# Mutating a minibinder against ribosomal-protein-alanine N-acetyltransferase

The target is ribosomal-protein-alanine N-acetyltransferase from Sphingomonadales.

Target sequence: MTPGLTLKTYEEGERNAMSDAMEIMGRAFDPAFGEAWTLPQLAGVMTMPGTWLTIARIDAAPVGFALVRSVLDECELLLLAVSPLWRGRGIGEALLLDSLRTARRRGITSMNLEVRASNTAIRLYEKAGFEYVHRRPGYYRGNDGQLHDALSFRIDMLR

Starting binder: SWEKILKKYFGEKFYKRFKKALEKANKVLDLAKKEGNKEYMEKAEDELDDLLEINLQARKKLSKKEREEVKKEAEKDLEEIEKEVDKELEELEQ

Predicted structure:
């Protein structure tokens, strides 16, 4: 684990947590693909039951986040982001592991995610044991109007 | 499935030990909840988290050499979990 790394999980849209997530949001996603969320989108999801936001910080500075929403015994990893300057240091893996631990403690039996087929994070998910489920052709529209396939992945929890 | 992956990469003997430890950790959690024992509830949750991490390590895409090293560490971790859950069950069942 990276020295100085802390993770904190929020179930309510605390102002500081959403502000930290939005700072990372603006830096973490390639603008060509239109994948970054707006503050209203984040705030809206944070009002939904079963949603949690985990902020990764290095010495109090936000460096990444994970957003998860659950319904019954299943959840979806909606966003996983690491600030570009902090990539390659295991922060994404730490956020993902923490999200899986949180899901298990809440009685969740599986985690799903969807990701653009060309997204380099797929390697992280496959290394963590997520398995490919299906592809939705042309699901994502990039900011240049180009369509991109979505890949769905799933991991079943230890029970 | 997590069971199939664990058997494939860490072997049947490891898998049987792991499954037994998982069952015991869940039993600790259940007993601790019935008694309102928050300390033992948290210990059991930590042990279940550790078992989850071992399973996730078994799923990693690793070279044969890397996998042997990860398995050695996992055996050490599992041994500690086994000791902890056995002690906790003994104390809770008194």
């Amino acid at each position: 684990m990276t020295p100085g790394l802390t993770l904190k999980t929020y179930e309510e849209g605390e102002r500081n947590a959403m502000s930290d997530a939005m700072e990372i949001m603006g830096r973490a996603f390639d603008p060509a693909f239109g994948e970054a969320w707006t503050l209203p989108q984040l705030a809206g999801v944070m009002t939904m039951p079963g949603t949690w936001l985990t902020i990764a910080r290095i010495d109090a500075a936000p460096v990444g986040f994970a957003l998860v929403r659950s319904v019954l015994d299943e959840c979806e990893l909606l966003l996983l982001a690491v600030s570009p300057l902090w990539r390659g240091r295991g922060i994404g893996e730490a956020l993902l592991l923490d999200s899986l631990r949180t899901a298990r403690r809440r009685g969740i039996t599986s985690m799903n995610l969807e990701v653009r087929a060309s997204n380099t994070a797929i390697r992280l998910y496959e290394k963590a044991g997520f398995e490919y489920v299906h592809r939705r052709p042309g699901y994502y529209r990039g900011n240049d109007g180009q369509l991109h396939d979505a890949l769905s992945f799933r991991i079943d929890m230890l029970r | 499935s997590w069971e199939k992956i664990l058997k494939k990469y860490f072997g049947e003997k490891f898998y049987k030990r792991f499954k037994k430890a998982l069952e015991k950790a869940n039993k600790v959690l259940d007993l601790a909840k019935k008694e309102g024992n928050k300390e033992y509830m948290e210990k059991a949750e930590d042990e279940l988290d550790d078992l989850l991490e071992i399973n996730l390590q078994a799923r990693k895409k690793l070279s044969k050499k890397e996998r042997e090293e990860v398995k050695k560490e996992a055996e050490k971790d599992l041994e500690e979990i086994e000791k902890e859950v056995d002690k906790e069950l003994e104390e809770l069942e008194q």

Every structure here is a computer model, and every effect on binding is predicted from those models rather than measured.

## Step 1: E47L and N55Q

Problem: On the binder's third helix, N55 rests against target L158, while E47 makes no steady contact. Which way does affinity move with E47L and N55Q?

Solution: Upward, in the prediction. Q55 hydrogen-bonds to the backbone of target D156, plausibly thanks to glutamine's longer reach. Binder W2 also gains contacts with D156, and binder R59 forms a salt bridge with target E131. L47 stays off the interface, though it may contribute. This variant becomes the template, the best design so far and the base for further mutations.

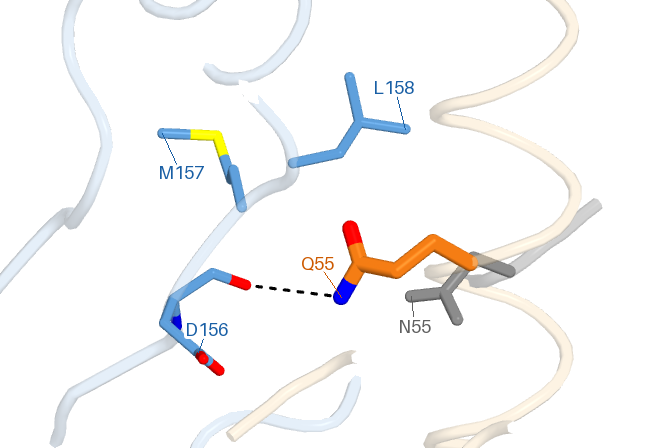
N55Q beside target D156, M157 and L158, with the old side chain gray, the new one orange and target residues blue. Each close-up shows one of several predicted models, with close polar atoms joined by dashes; the description keeps to bonds found in a majority of the models.

## Step 2: L22M, D49E and L52I

Problem: Binder L22 touches target L158, D49 pairs with target R104 and R105, and L52 nestles against target R104, M157 and L158. Does the L22M, D49E, L52I variant bind less or more avidly than the template?

Solution: Far less avidly, by prediction. No reliable binding arrangement emerges. These conservative mutations may upset a close fit, but none can be blamed individually.

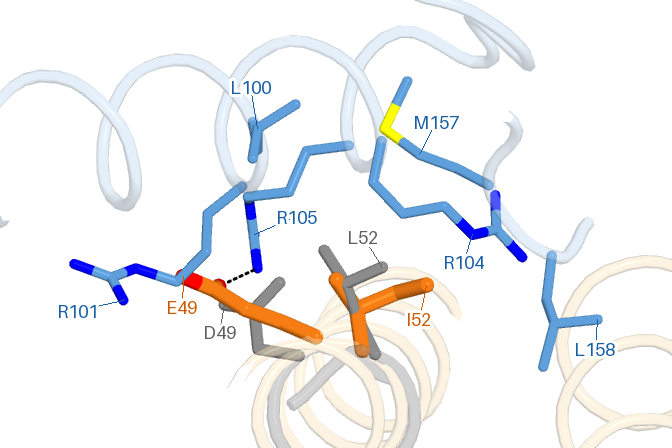
L52I and D49E near target R101, R104, R105 and L158.

## Step 3: L48A and L56V

Problem: In the third helix, L48 leans on target R104 and L56 on target L100. Would you expect L48A and L56V to help the binder engage?

Solution: No, they are predicted to hinder it greatly. A48 only grazes target R104 and L158, and V56 merely brushes target L97, K127 and A128. The shorter side chains probably leave the interface underpacked.

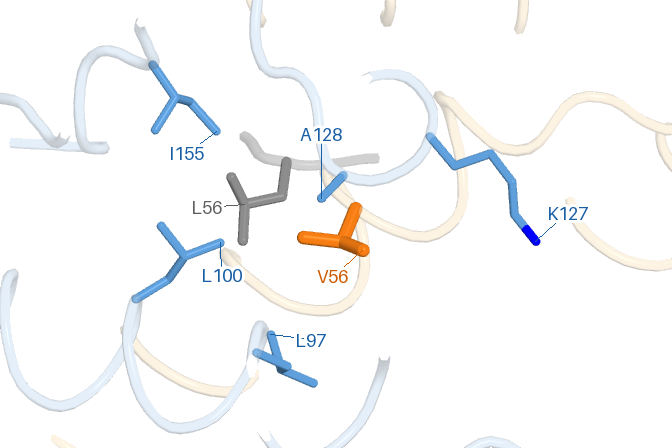
L56V with target L97, L100, K127 and A128.

## Step 4: W2H and E42R

Problem: W2, in the binder's first helix, covers target D156, M157 and L158, while binder E42 pairs with target R105. Where do W2H and E42R take affinity?

Solution: Sharply downward, in the model. H2 still touches those residues, but R42 loses the salt bridge. A smaller ring and a positive charge near the target's arginines could both be costly.

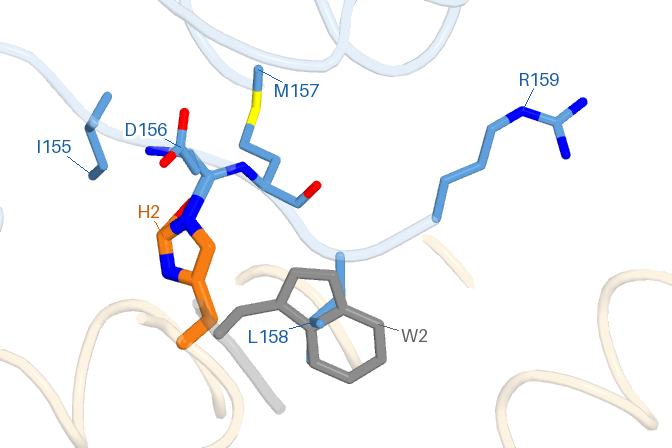
W2H beside target D156, M157 and L158.

## Step 5: D49N and L52I

Problem: Binder D49 and L52, one helical turn apart, both contact target R104. Is binding less or more avid with D49N and L52I?

Solution: Much less avid, the prediction says, and the binder cannot be placed with confidence. Asparagine lacks the charge for salt bridges, but L52I is shared with step 2 and could account for both losses.

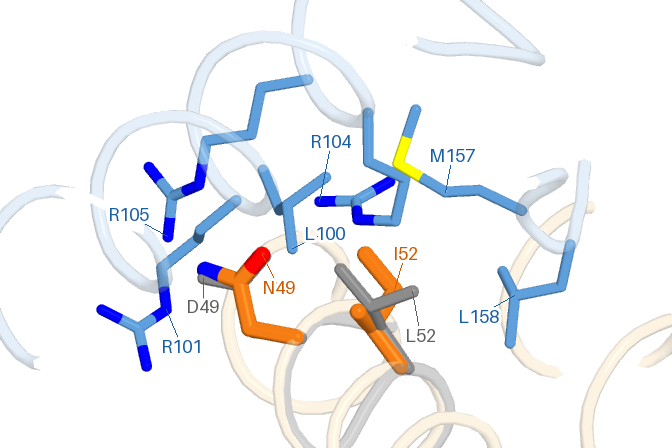
L52I and D49N overlaid on the template's pose, near target R101, R104, R105 and L158.

## Step 6: W2N and K61N

Problem: Binder W2 lies across target D156 to L158, and loop residue K61 skims target E126. Should W2N and K61N help engagement?

Solution: No, predicted engagement suffers badly. N61 still skims target E126, but N2 hardly reaches the stretch that tryptophan covers. Losing the broad aromatic surface is the likelier cause.

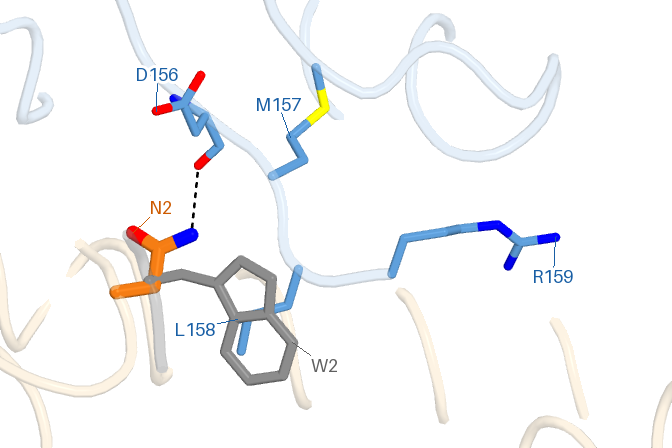
W2N with target D156, M157, L158 and R159.

## Step 7: F18V and R59T

Problem: F18, in the binder's second helix, touches target L158. Binder R59 contacts target G129 and I155 and pairs with E131 and D156. Which direction does affinity take with F18V and R59T?

Solution: Neither; predicted affinity stays about level, and the template is kept. V18 loses steady contact, and T59 only brushes target A128 and G129. The old contacts appear dispensable, or are offset as binder Q55 settles against target M157.

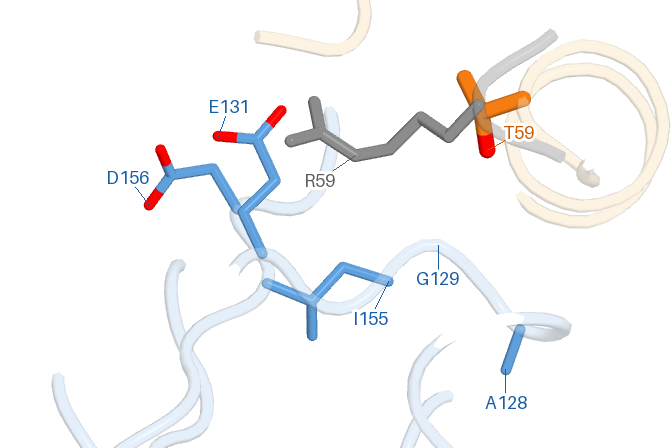
R59T near target G129, E131, I155 and D156.

## Step 8: L52Y and K61S

Problem: Binder L52 sits against target R104, M157 and L158, while K61 lightly touches target E126. Does the L52Y, K61S variant bind less or more avidly?

Solution: Far less avidly, as modelled. The binder shifts, with Y52 meeting target L97 and hydrogen-bonding to the backbone of A128. Binder W2 loses target D156, and L48 loses target R104. Tyrosine may be too bulky for leucine's niche.

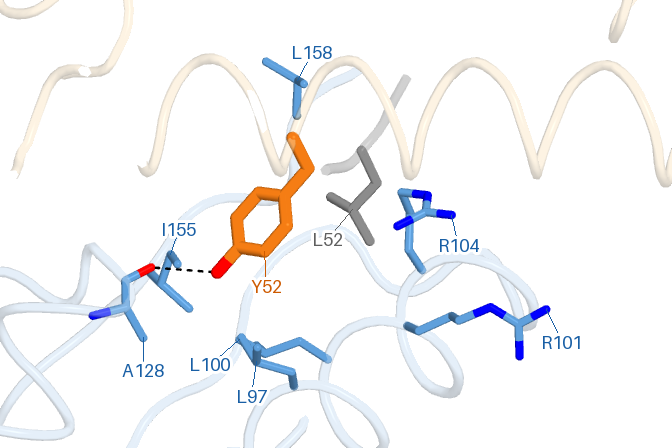
L52Y among target L97, R104, A128 and L158.

## Step 9: S1K, L22E and L56I

Problem: Binder S1 grazes target D156, L22 meets target L158, and L56 meets target L100. Would you expect S1K, L22E and L56I to help?

Solution: No, computed binding is much weaker. K1 changes little, E22 only skims target L158 and R159, and I56 moves to target L97 and A128. A charge beside nonpolar L158 and a beta-branched residue in the helix are both plausible penalties.

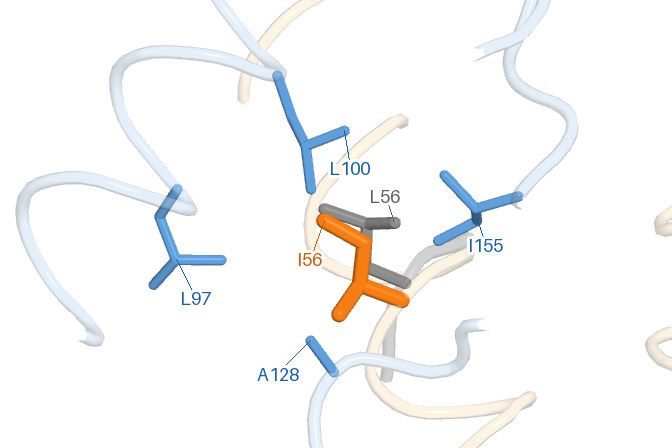
L56I with target L97, L100, A128 and I155.

## Step 10: R67M and V70A

Problem: R67 and V70, in the binder's fourth helix, have no lasting target contact. Which way does affinity move with R67M and V70A?

Solution: Upward, by prediction, and this becomes the template. Neither new residue holds on to the target, so contacts do not explain the gain.

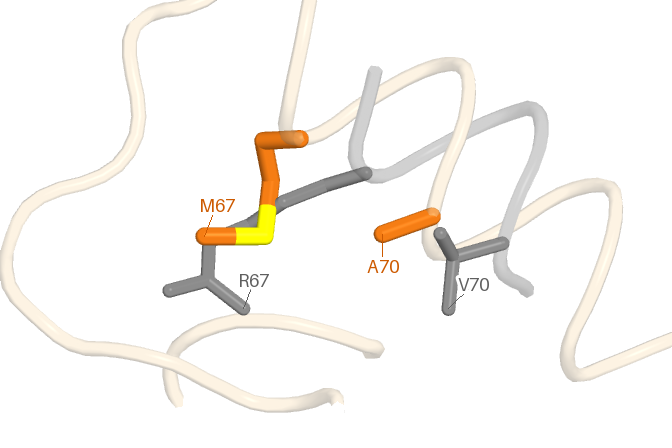
R67M and V70A, with no target residue close enough to draw.

## Step 11: F18N and L56F

Problem: Binder F18 rests on target L158, and L56 now touches target L100 and I155. Do F18N and L56F make binding less or more avid?

Solution: Much less avid, in the model. N18 scarcely reaches target L158, while F56 spreads over target E93, L96, L97, L100 and A128. Wider contact need not mean better fit: the ring may crowd the site, or polar N18 may weaken the binder's own packing.

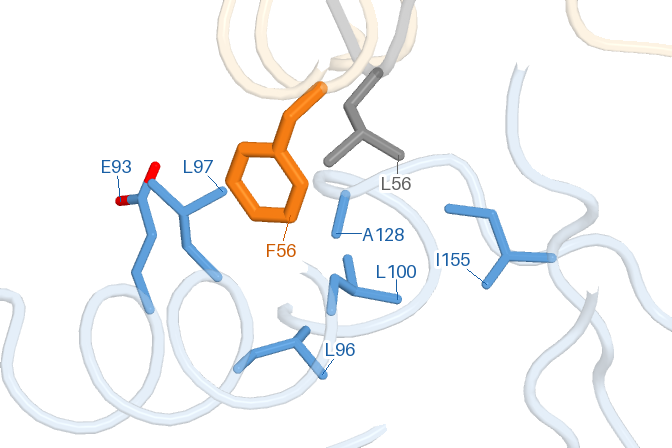
L56F among target E93, L96, L97, L100 and A128.

## Step 12: I5V, L52F and K60R

Problem: Binder I5 brushes target E131, L52 is surrounded by target L100, R101, R104, M157 and L158, and loop residue K60 has no steady partner. Should I5V, L52F and K60R aid engagement?

Solution: No, they are predicted to impair it severely. V5 loses contact, F52 gives up the target's arginines, and binder Q55 loses its hydrogen bonds to the target backbone. As with tyrosine, a ring at 52 may fit poorly, though R60 also brings like charge close to target K127.

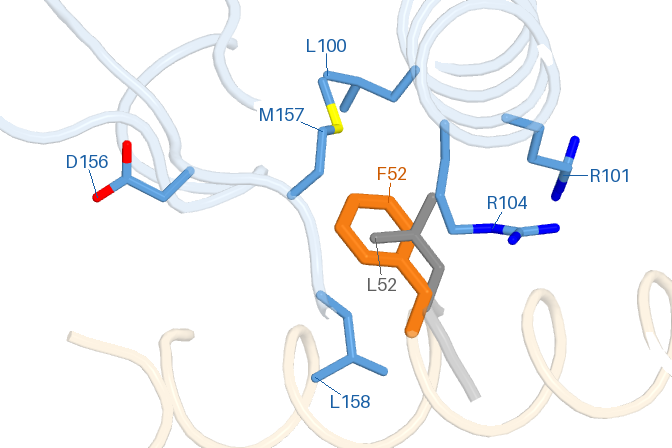
L52F with target L100, R104, M157 and L158.

## Step 13: L56P and R59E

Problem: Binder L56 contacts target L100 and I155, while R59 has no steady partner in the current template. Where does affinity go with L56P and R59E?

Solution: Steeply downward, by prediction, with no convincing bound arrangement. Proline cannot donate a backbone hydrogen bond and probably disrupts the third helix, although the charge reversal may add to the damage.

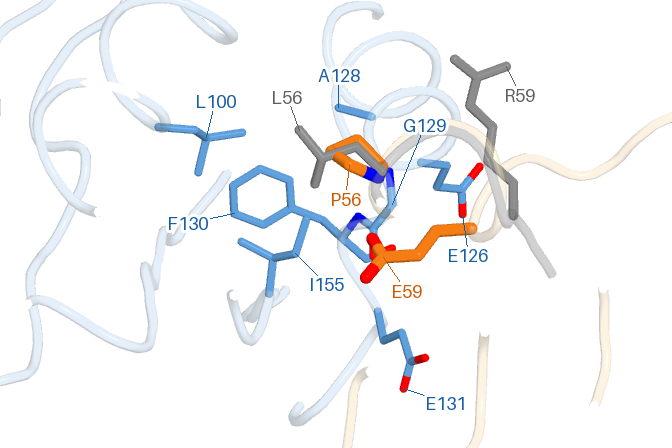
R59E and L56P overlaid on the template's pose, near target L100, E131 and I155.

## Step 14: E53Y, R59Q and E69K

Problem: Binder E53 forms a salt bridge with target R101, while R59 and E69 lack steady target contacts. Does the E53Y, R59Q, E69K variant bind less or more avidly?

Solution: More avidly, the model predicts, and it becomes the template. Y53 and K69 make no lasting contact, but Q59 rests on target I155. Binder D49 takes over the bridge to target R101, K60 pairs with target E93, and Q55 meets target M157. These gains may outweigh the lost bridge, though no single mutation can be credited.

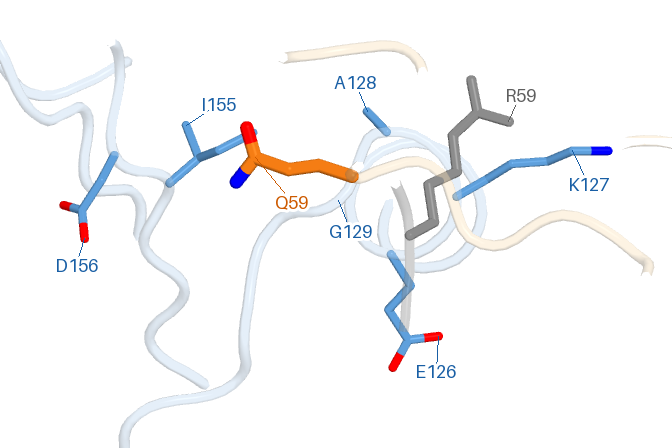
R59Q near target G129, I155 and D156.

## Step 15: A25F and Q55F

Problem: Binder A25, in the second helix, has no steady target contact. Q55 touches target M157 and hydrogen-bonds to the backbone of D156 and L158. Would you expect A25F and Q55F to help?

Solution: No, predicted binding falls steeply, and no dependable pose is found. Phenylalanine cannot make glutamine's side-chain hydrogen bonds, and extra bulk at 25 might also disturb the binder's fold.

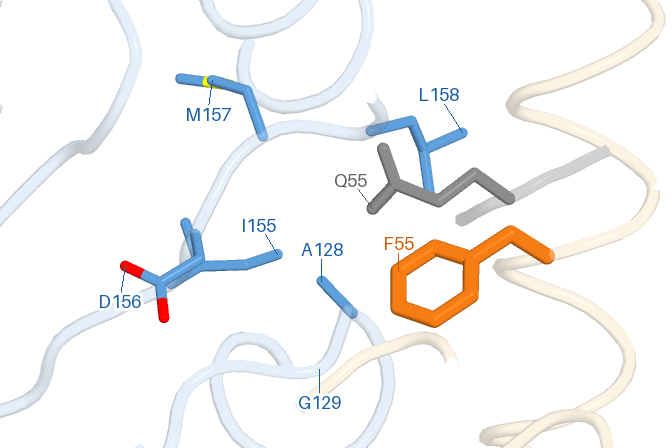
Q55F beside target D156, M157 and L158.

## The final design

The best design is the template from step 14, carrying E47L, E53Y, N55Q, R59Q, R67M, E69K and V70A. It is predicted to bind far better than the starting binder, with a confidently modelled interface.

Final sequence: SWEKILKKYFGEKFYKRFKKALEKANKVLDLAKKEGNKEYMEKAEDLLDDLLYIQLQAQKKLSKKEMEKAKKEAEKDLEEIEKEVDKELEELEQ

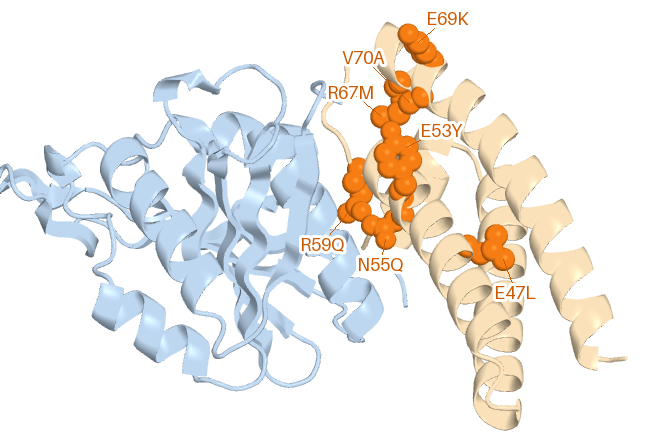
The final complex, with the target pale blue, the binder pale orange and side chains that differ from the start as orange spheres.

## What this target wants

The predictions favor a binder whose third helix presents acidic E42, E45, D46 and D49 to the target's R101, R104 and R105. Leucines at binder positions 48, 52 and 56 supply the packing against target L100, R104, M157 and L158.

At the target's tail, D156 to R159, the models favor a broad aromatic at binder position 2, a nonpolar residue at 22, and glutamine at 55 to hydrogen-bond with the backbone. Binder position 59 looks more permissive, and valine appears tolerated at 18.

The predictions argue against shrinking the third helix's interface leucines or swapping in beta-branched residues, aromatics or proline. They also disfavor losing negative charge opposite the arginines, shrinking W2 or making position 55 aromatic. Because every step combines mutations, each of these preferences remains an inference.